# Designing a minibinder against Gp57A

Our target was Gp57A, a chaperone for tail fiber formation.

Target sequence: MTEQTQNQTQQLQNDVLILKARVFDLNEIIQGKEQELTNHRQLVGQICQLLEIDGSQGVSADALIGAIKALLPEADEAKADDEAIDRSKA

Starting binder sequence: GEEKLIKRTFKYRQEAFARRFREKMEKITKAAKKAIAFIKFLKKRKKGNNKDDKKYTKETRKLAENLIKQLMKNMKEEEEDLKEFKEFKKEI

Folding the sequences together gives this model.
């Protein structure tokens, strides 16, 4: 009888330790995800620099894609501009 | 005794968890660096050759666009995950 109560108390003590470890794991997850996001924002910043656009306030995917398309507007119009290239080759 | 074993078990789980985060971060980082490389290539071609390379250059631009879409989607998902973890932590 007393031994079973002592076992239940020990199980509860073990449960508390497990819950504390889960909180520690959550803190590690949060710190890891924050670092991951910081690294990726730096890479997006490099992309913004290459595309010569302002990314200091954040940037959308559409803005980045638009800037990439603007790098080669002739490539989008190449279907219509193949003739123009021969025309203006002079 | 038991406390020491429980603490060692938690340490092993932490190490596996950190490895999973590192692996995911490496995947996203590789995609971003590849997009950077394609954009650098596109900038170089903008200055230069307009011949038969137009098809290849257009394909490379499309690849860069797709990598950017995937990068920004992944970052949005990670921001949402972070918000959920922070909110769950507050509940505890």
């Amino acid at each position: 009888m007393t031994e079973q109560t002592q076992n239940q108390t020990q199980q509860l003590q073990n449960d508390v330790l497990i819950l504390k470890a889960r909180v520690f794991d959550l803190n590690e997850i949060i710190q890891g995800k924050e670092q991951e996001l910081t690294n990726h924002r730096q890479l997006v910043g490099q992309i913004c620099q290459l595309l010569e656009i302002d990314g200091s306030q954040g940037v959308s995917a559409d803005a980045l894609i638009g800037a990439i398309k603007a790098l080669l507007p002739e490539a989008d119009e190449a279907k219509a501009d193949d003739e123009a290239i021969d025309r203006s080759k002079a | 005794g038991e406390e020491k074993l429980i603490k060692r078990t938690f340490k092993y789980r932490q190490e596996a968890f950190a490895r999973r985060f590192r692996e995911k971060m490496e995947k996203i980082t590789k995609a971003a660096k590849k997009a950077i490389a394609f954009i650098k290539f596109l900038k170089k071609r903008k200055k230069g050759n307009n011949k038969d390379d137009k098809k290849y250059t257009k394909e490379t631009r499309k690849l860069a666009e797709n990598l950017i879409k995937q990068l920004m989607k992944n970052m949005k998902e990670e921001e949402e995950d972070l918000k959920e973890f922070k909110e769950f932590k507050k509940e505890i």

Every structure and every shift in binding you will meet here was computed, and none was measured.

## The first helix and the middle of the second

We began with p.Lys4Arg, and its predicted effect on binding was essentially none. Position 4 lay near the start of the binder's first helix, where neither lysine nor arginine kept a lasting contact with the target. Trading one positive charge for another there presumably mattered little, and the starting sequence remained our working design.

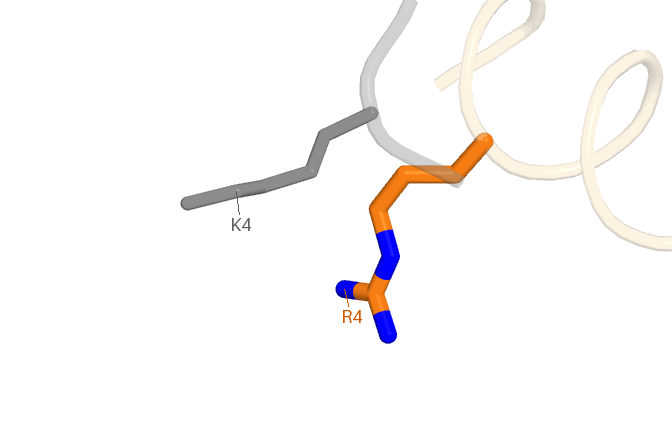
Here is p.Lys4Arg, with the old binder overlaid on the new pose, the old side chain gray and the new orange; target residues, blue in close-ups, are too distant to appear. These views use one predicted model apiece and draw its polar contacts as dashes; a bond that most other predictions lack is treated as absent in the text.

With p.Glu78Arg, p.Glu79Ile and p.Leu82His in place, predicted binding fell sharply. All three original residues, on the second helix, had rested against target Leu37. Glu79 had also formed a salt bridge with target Arg41, and Leu82 had reached target Ile30 and Glu34. The variant could not be placed reliably, so we could only suspect the lost charge pair or the more polar residue at 82. We set it aside.

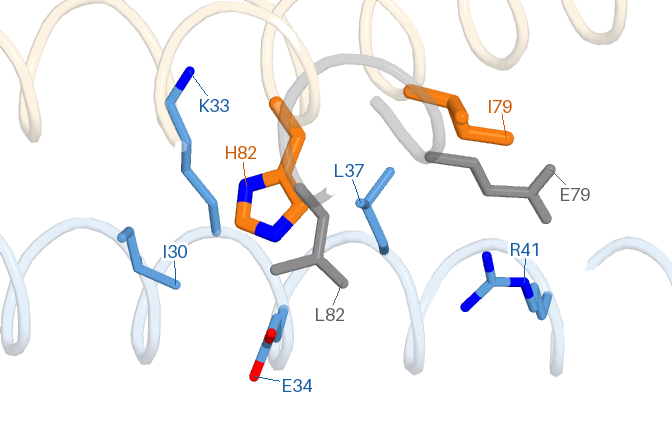
p.Leu82His and p.Glu79Ile beside target Ile30, Glu34, Leu37 and Arg41.

## Around the target's Ile65 and Ile68

Next we assessed p.Glu3Val, p.Gln14Asn and p.Glu65Leu, and this variant was predicted to bind less strongly than the working design. On the first helix, Glu3 had lacked a steady partner and Gln14 had only grazed target Asp25. Glu65, on the second, had lain against target Ile65, Ile68 and Lys69. That made it the likeliest source of the loss, although the variant gave no trustworthy structure to check.

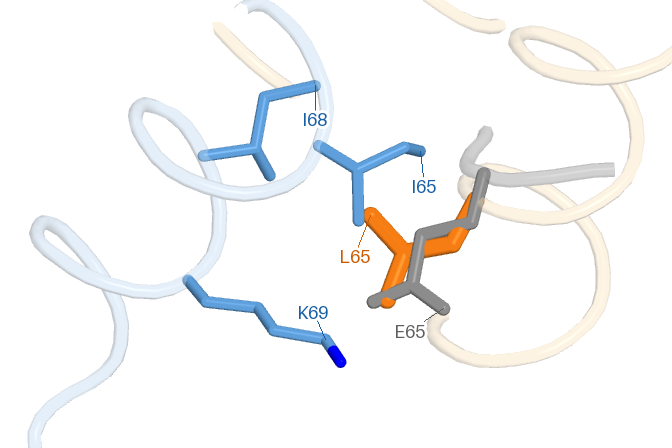
p.Glu65Leu with target Ile65, Ile68 and Lys69.

With p.Ile28Leu, p.Lys43Asn and p.Arg61Val, computed binding came out weaker than for the working design. In the first helix, Ile28 had touched target His40, and Lys43 had hydrogen-bonded to the backbone of target Leu50. Arg61, in the second, had bonded to the backbone of target Lys69 and Leu72 and paired with Asp76. The shorter asparagine and valine may have lacked the reach, but the pose was too uncertain to tell.

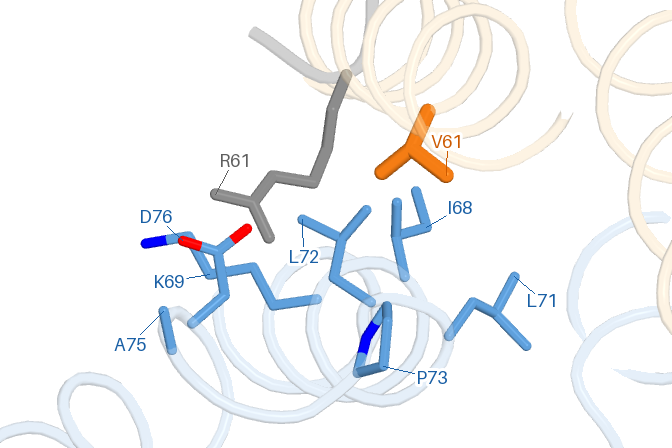
p.Arg61Val near target Ile68, Lys69, Leu72 and Asp76.

The combination of p.Leu71Pro, p.Met72Ile and p.Glu79Arg probably impaired binding, and the predicted loss was large. Binder Leu71 had brushed target Val44 and Ile47, while Met72 had nestled against target Val59, Ala61 and Leu64. No dependable pose emerged, and each substitution was suspect: proline could disrupt the second helix, isoleucine lacks methionine's flexible reach, and arginine put a positive charge where target Arg41 had found a negative one.

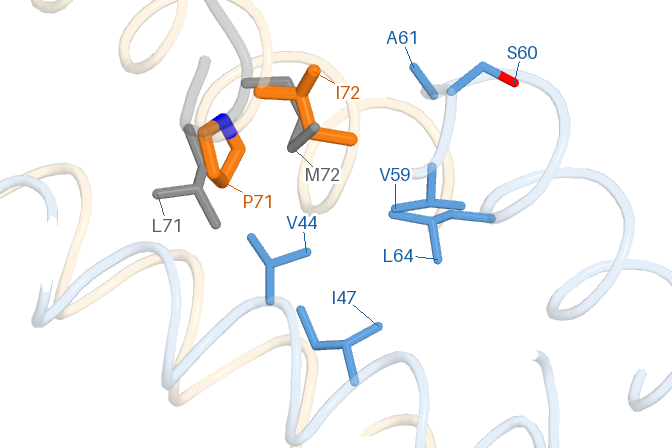
p.Met72Ile and p.Leu71Pro among target Val44, Ile47, Val59, Ala61 and Leu64.

## Along the target from Leu26 to Leu37

For p.Leu82Ile alone, the predicted direction of binding was flat. Leucine had contacted target Ile30, Glu34 and Leu37; isoleucine kept Glu34 and Leu37 and exchanged Ile30 for Lys33. Farther away, some packing against target Ile68 disappeared. The site seemed to accept either shape of hydrophobic side chain, and with nothing gained we kept leucine.

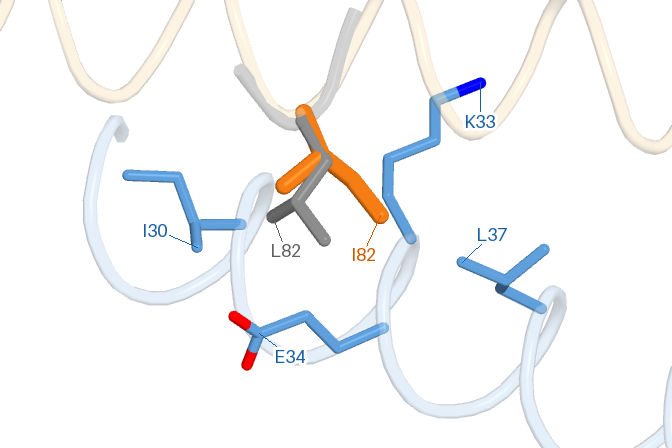
p.Leu82Ile against target Ile30, Lys33, Glu34 and Leu37.

Once p.Met72Gln, p.Leu82Gln and p.Ile92Val were in place, modelled binding dropped steeply. Met72 and Leu82 had both covered largely hydrophobic target surface, and Ile92, at the binder's tail, had touched target Val23. Burying a glutamine amide without hydrogen-bond partners is costly, which offered a plausible explanation, though no reliable pose supported it.

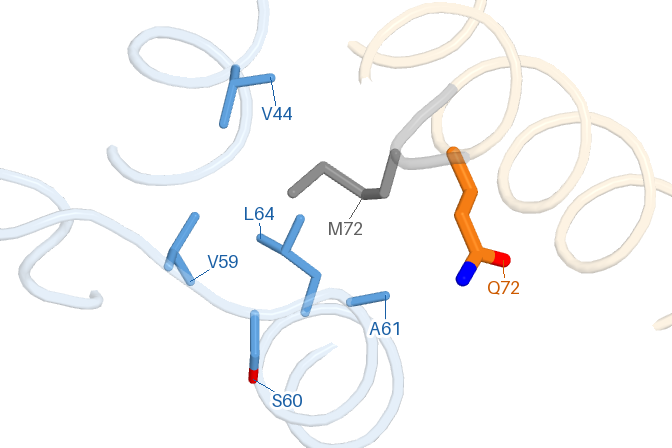
p.Met72Gln, overlaid on the earlier design's pose, with target Val44, Val59, Ala61 and Leu64.

We then examined p.Phe21Ile, p.Lys24Glu and p.Phe85Ile, a variant expected to bind far less strongly than the working design. Phe21, on the first helix, had leaned on target Lys33, while Lys24 had no regular partner. Phe85, on the second, had spread across target Leu26, Ile29 and Ile30. Isoleucine may have been too small to replace these rings, but the new contacts could not be established.

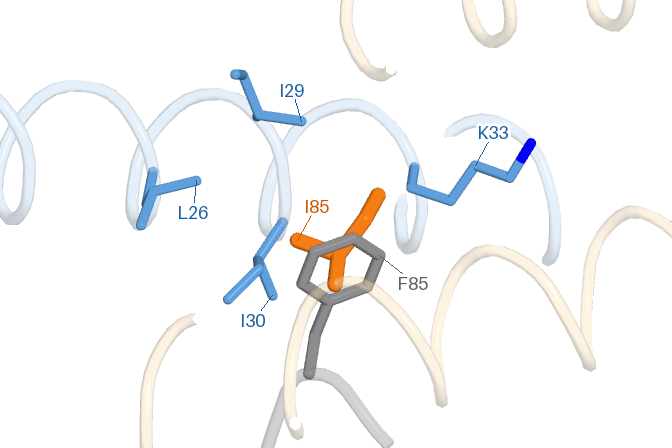
p.Phe85Ile facing target Leu26, Ile29, Ile30 and Lys33.

With p.Glu65Asp, p.Glu78Asp and p.Phe88Val, binding came out much weaker in the prediction, and the binder's placement was uncertain. The glutamates had packed around target Ile65 and Leu37, respectively, and Phe88 had skimmed target Leu26. Notice that this step preserved charge. Shorter side chains may have been the trouble, or the second helix may have suffered, since aspartate and valine are relatively poor helix formers.

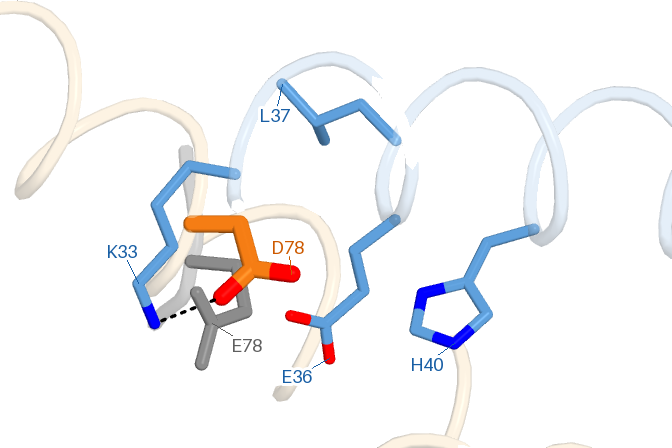
p.Glu78Asp beside target Lys33, Glu36, Leu37 and His40.

## The second helix between Arg61 and Glu79

Together, p.Phe21Trp, p.Arg61Lys and p.Glu79Leu probably harmed binding, by a wide computed margin. Tryptophan added bulk where Phe21 had met target Lys33. Lysine kept the charge at 61 but offered fewer ways to hydrogen-bond to the target backbone, and leucine could not form a salt bridge with target Arg41. Glu79 had now been replaced in three heavy losses, but always in company and without a credible pose, so its importance remained an inference.

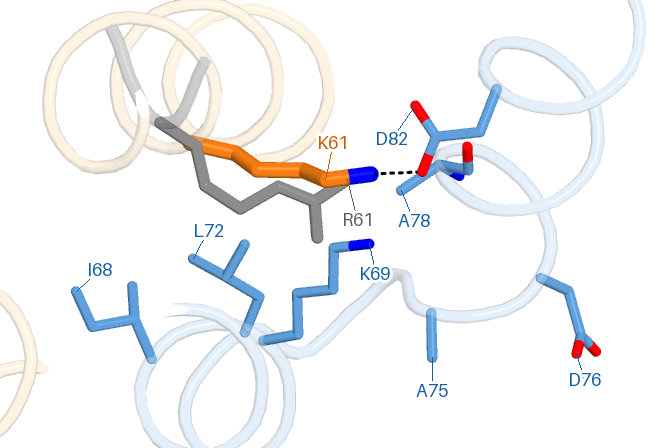
p.Arg61Lys with target Ile68, Lys69, Leu72 and Asp76.

For p.Ala64Glu, the direction of predicted binding was steeply downward. The alanine's methyl group had sat against target Ile68, and with glutamate no convincing complex was found. Here we could assign the effect to a single substitution. Most likely, a larger, charged side chain did not fit this close hydrophobic contact.

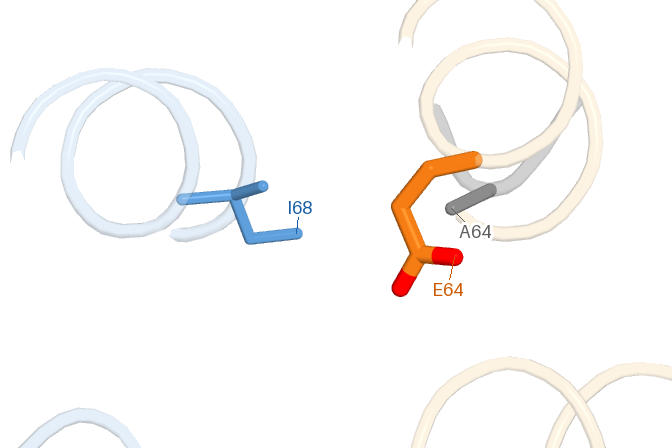
p.Ala64Glu next to target Ile68.

With p.Glu65Pro in place, predicted binding fell. Proline still touched target Ile65 and Ile68 but no longer reached Lys69. Elsewhere, binder Thr57 and Arg61 lost their packing on target Leu72 and Ile68, respectively, and gains such as a salt bridge from binder Lys43 to target Glu52 did not compensate. Glutamate's combination of length, charge and helix preference may have suited this position. Our working design was still the starting sequence.

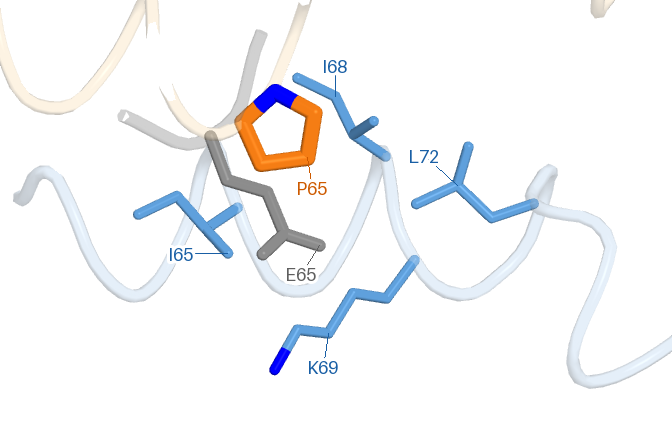
p.Glu65Pro beside target Ile65, Ile68, Lys69 and Leu72.

We turned to p.Met75Ile, and the variant was predicted to bind more strongly than the working design. Methionine had contacted target His40, Arg41 and Val44. Isoleucine kept only His40, while binder Met72 took up the contact with Val44. A compact, less flexible side chain may have let its neighbour settle better, though the contacts alone did not explain the gain. We carried Ile75 forward in the new working design.

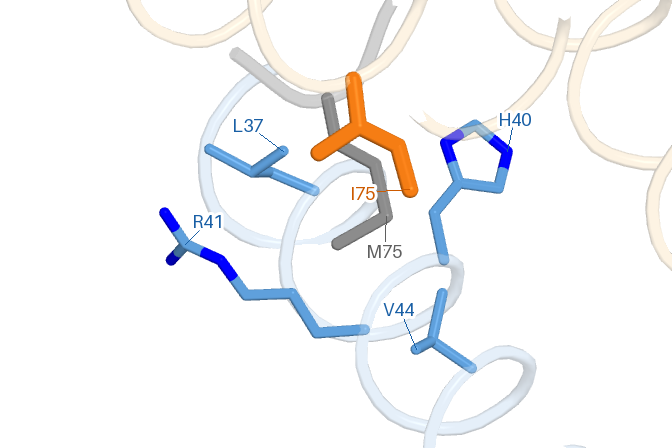
p.Met75Ile among target Leu37, His40, Arg41 and Val44.

## The helix ends and the connecting loop

With p.Lys11Arg, p.Lys43Arg and p.Lys89Tyr, computed binding came out about equal to that of the working design. Position 11 lost a faint contact with target Arg22. Arg43 stayed against target Leu50 and Leu71 without lysine's backbone hydrogen bond, and Tyr89, late in the second helix, stayed against target Leu26 and Ile30 without the bond to Asn27. Those hydrogen bonds appeared dispensable in this combination. We adopted none of the substitutions.

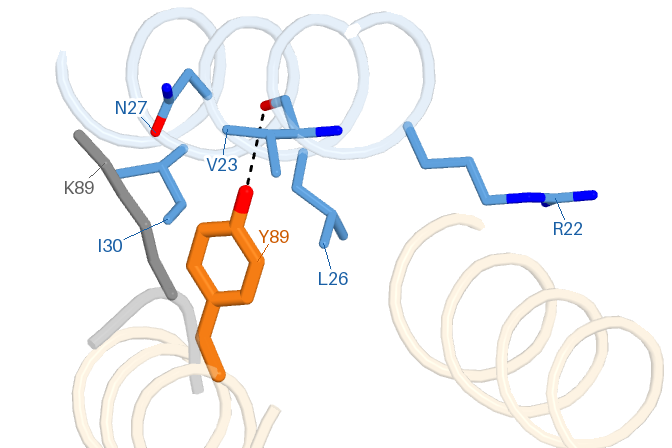
p.Lys89Tyr near target Val23, Leu26, Asn27 and Ile30.

Judging by the prediction, p.Lys46Arg probably made no difference to binding. In the loop between the binder's helices, lysine had only grazed target Leu71 and Leu72, whereas arginine settled against that Leu71. Closer contact at this edge seemed to be worth little, and the working design stood.

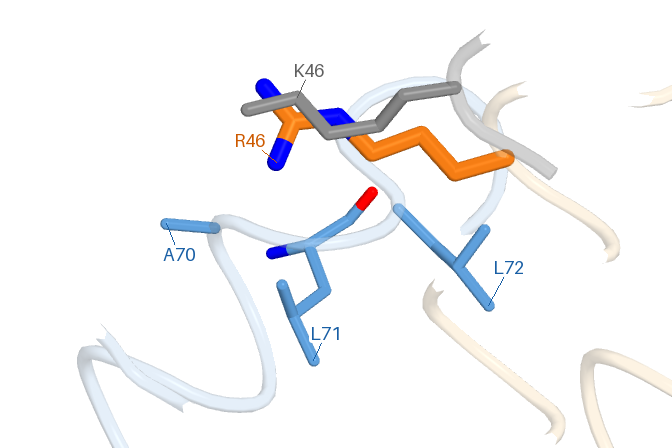
p.Lys46Arg with target Ala70, Leu71 and Leu72.

## Both helices along the target's long helical stretch

For p.Leu82Gln on its own, predicted binding pointed sharply downward. Leucine had packed against target Ile30, Lys33 and Glu34; glutamine lost Ile30 and made only glancing contact with Lys33, Glu34 and Leu37. Contacts along the binder's first helix shifted too. Recall that isoleucine had been tolerated here. The comparison suggested that position 82 needed a nonpolar side chain to cover Ile30 or Leu37 and the carbon stems of their charged neighbours. Leucine stayed.

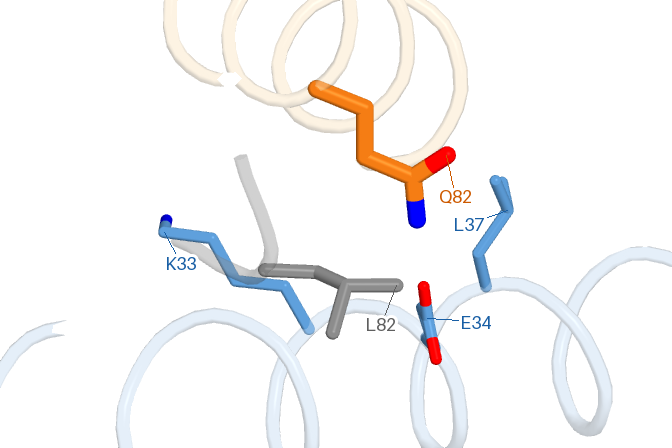
p.Leu82Gln, with the old binder overlaid on the new pose, beside target Lys33, Glu34 and Leu37.

With p.Ile36Met, p.Lys46Arg and p.Glu78Ile in place, predicted binding rose. Met36, on the first helix, kept isoleucine's contacts with target Gln46, Ile47 and Leu50, and Arg46 again lay against target Leu71. Where Glu78 had touched only target Leu37, Ile78 also reached Lys33 and Glu36. Elsewhere, binder Lys24 gained a salt bridge to target Glu36, and binder Phe10 moved from target Arg22 to Phe24 and Asp25.

Because Arg46 alone had been neutral, the gain probably involved Met36, Ile78 or both. Broader packing at 78, with a negative charge removed from beside target Glu36, was an appealing explanation, but no variant isolated it. All three substitutions entered the working design.

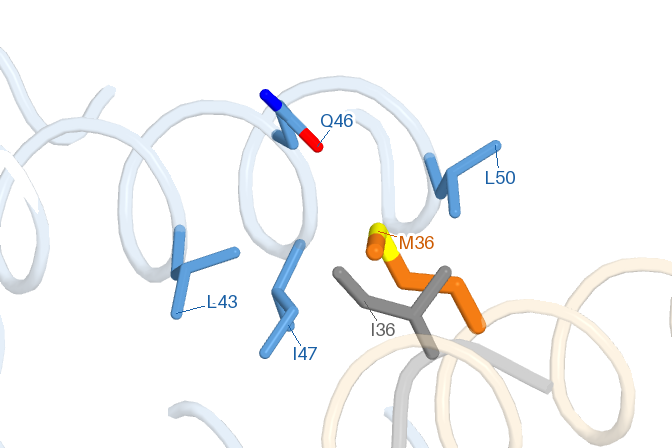
p.Ile36Met against target Leu43, Gln46, Ile47 and Leu50.

We next assessed p.Glu3Thr, p.Phe10Ser and p.Ile92Leu, and the variant was expected to bind about as strongly as the working design. Thr3 lost a marginal contact with target Leu17, and Ser10 gave up the ring's packing on target Phe24 and Asp25. Leu92 sat more firmly on target Val23 than isoleucine had. Either the binder's ends contributed little or the effects cancelled, and we left the working design alone.

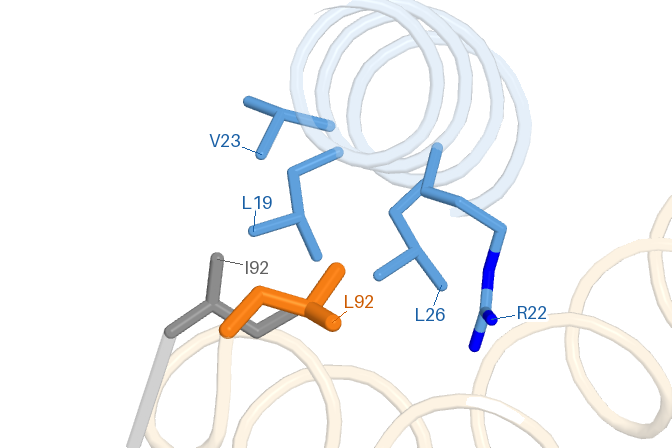
p.Ile92Leu near target Leu19, Arg22, Val23 and Leu26.

With p.Phe38Asn, p.Glu65Arg and p.Leu82Lys, modelled binding came out far weaker than for the working design. Phe38, on the first helix, had lightly touched target Ile68, Glu65 had rested on target Ile65, and Leu82 had covered target Ile30, Lys33 and Glu34. Lysine ran against the apparent nonpolar preference at 82, and Arg65 might have been repelled by target Lys69. With the substitutions combined and the pose unresolved, we could not divide the blame, and none was kept.

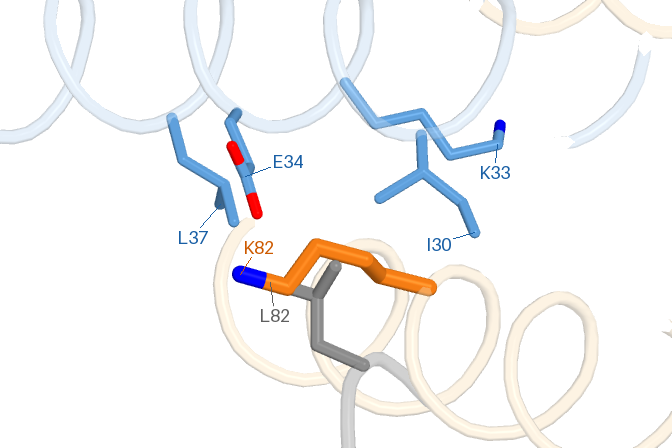
p.Leu82Lys facing target Ile30, Lys33, Glu34 and Leu37.

## The interface as a whole

The best design carried p.Ile36Met, p.Lys46Arg, p.Met75Ile and p.Glu78Ile. It was predicted to bind far better than the starting binder, with a confidently modelled interface.

Final binder sequence: GEEKLIKRTFKYRQEAFARRFREKMEKITKAAKKAMAFIKFLKKRRKGNNKDDKKYTKETRKLAENLIKQLMKNIKEIEEDLKEFKEFKKEI

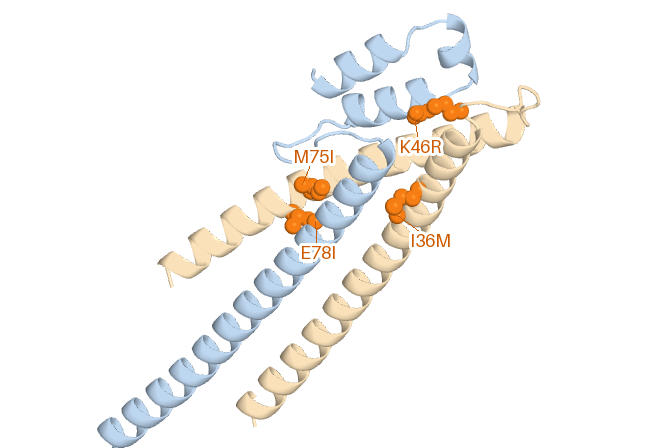
The whole final complex, with the target pale blue, the binder pale orange and side chains that differ from the start as orange spheres.

So what did this target want? The predictions favored a long, mostly hydrophobic face built from both binder helices. On the first, Ala32, Met36, Ile39 and Leu42 covered target Leu43, Ile47, Leu50, Leu51, Leu71 and Leu72. On the second, binder Ile68, Leu71 and Met72 met the surface around target Val44, Ala61 and Leu64, while Ile75, Ile78, Leu82 and Phe85 followed the target from Arg41 back to Leu26.

The clearest preferences came from single substitutions: isoleucine over methionine at 75, leucine or isoleucine over glutamine at 82, small alanine over glutamate at 64, and glutamate over proline at 65. More tentatively, the combined steps favored methionine at 36 and 72, isoleucine at 78, an aromatic ring at 85, and glutamate at 79 to pair with target Arg41.

The predictions argued against putting polar or charged groups in place of snug hydrophobic contacts, introducing proline into the second helix, or shortening several of its contacting side chains at once. Substitutions confined to the binder's ends and loop region did little, so the better prospects for predicted binding lay in fitting nonpolar side chains to the middle of the interface while keeping the salt bridges alongside them.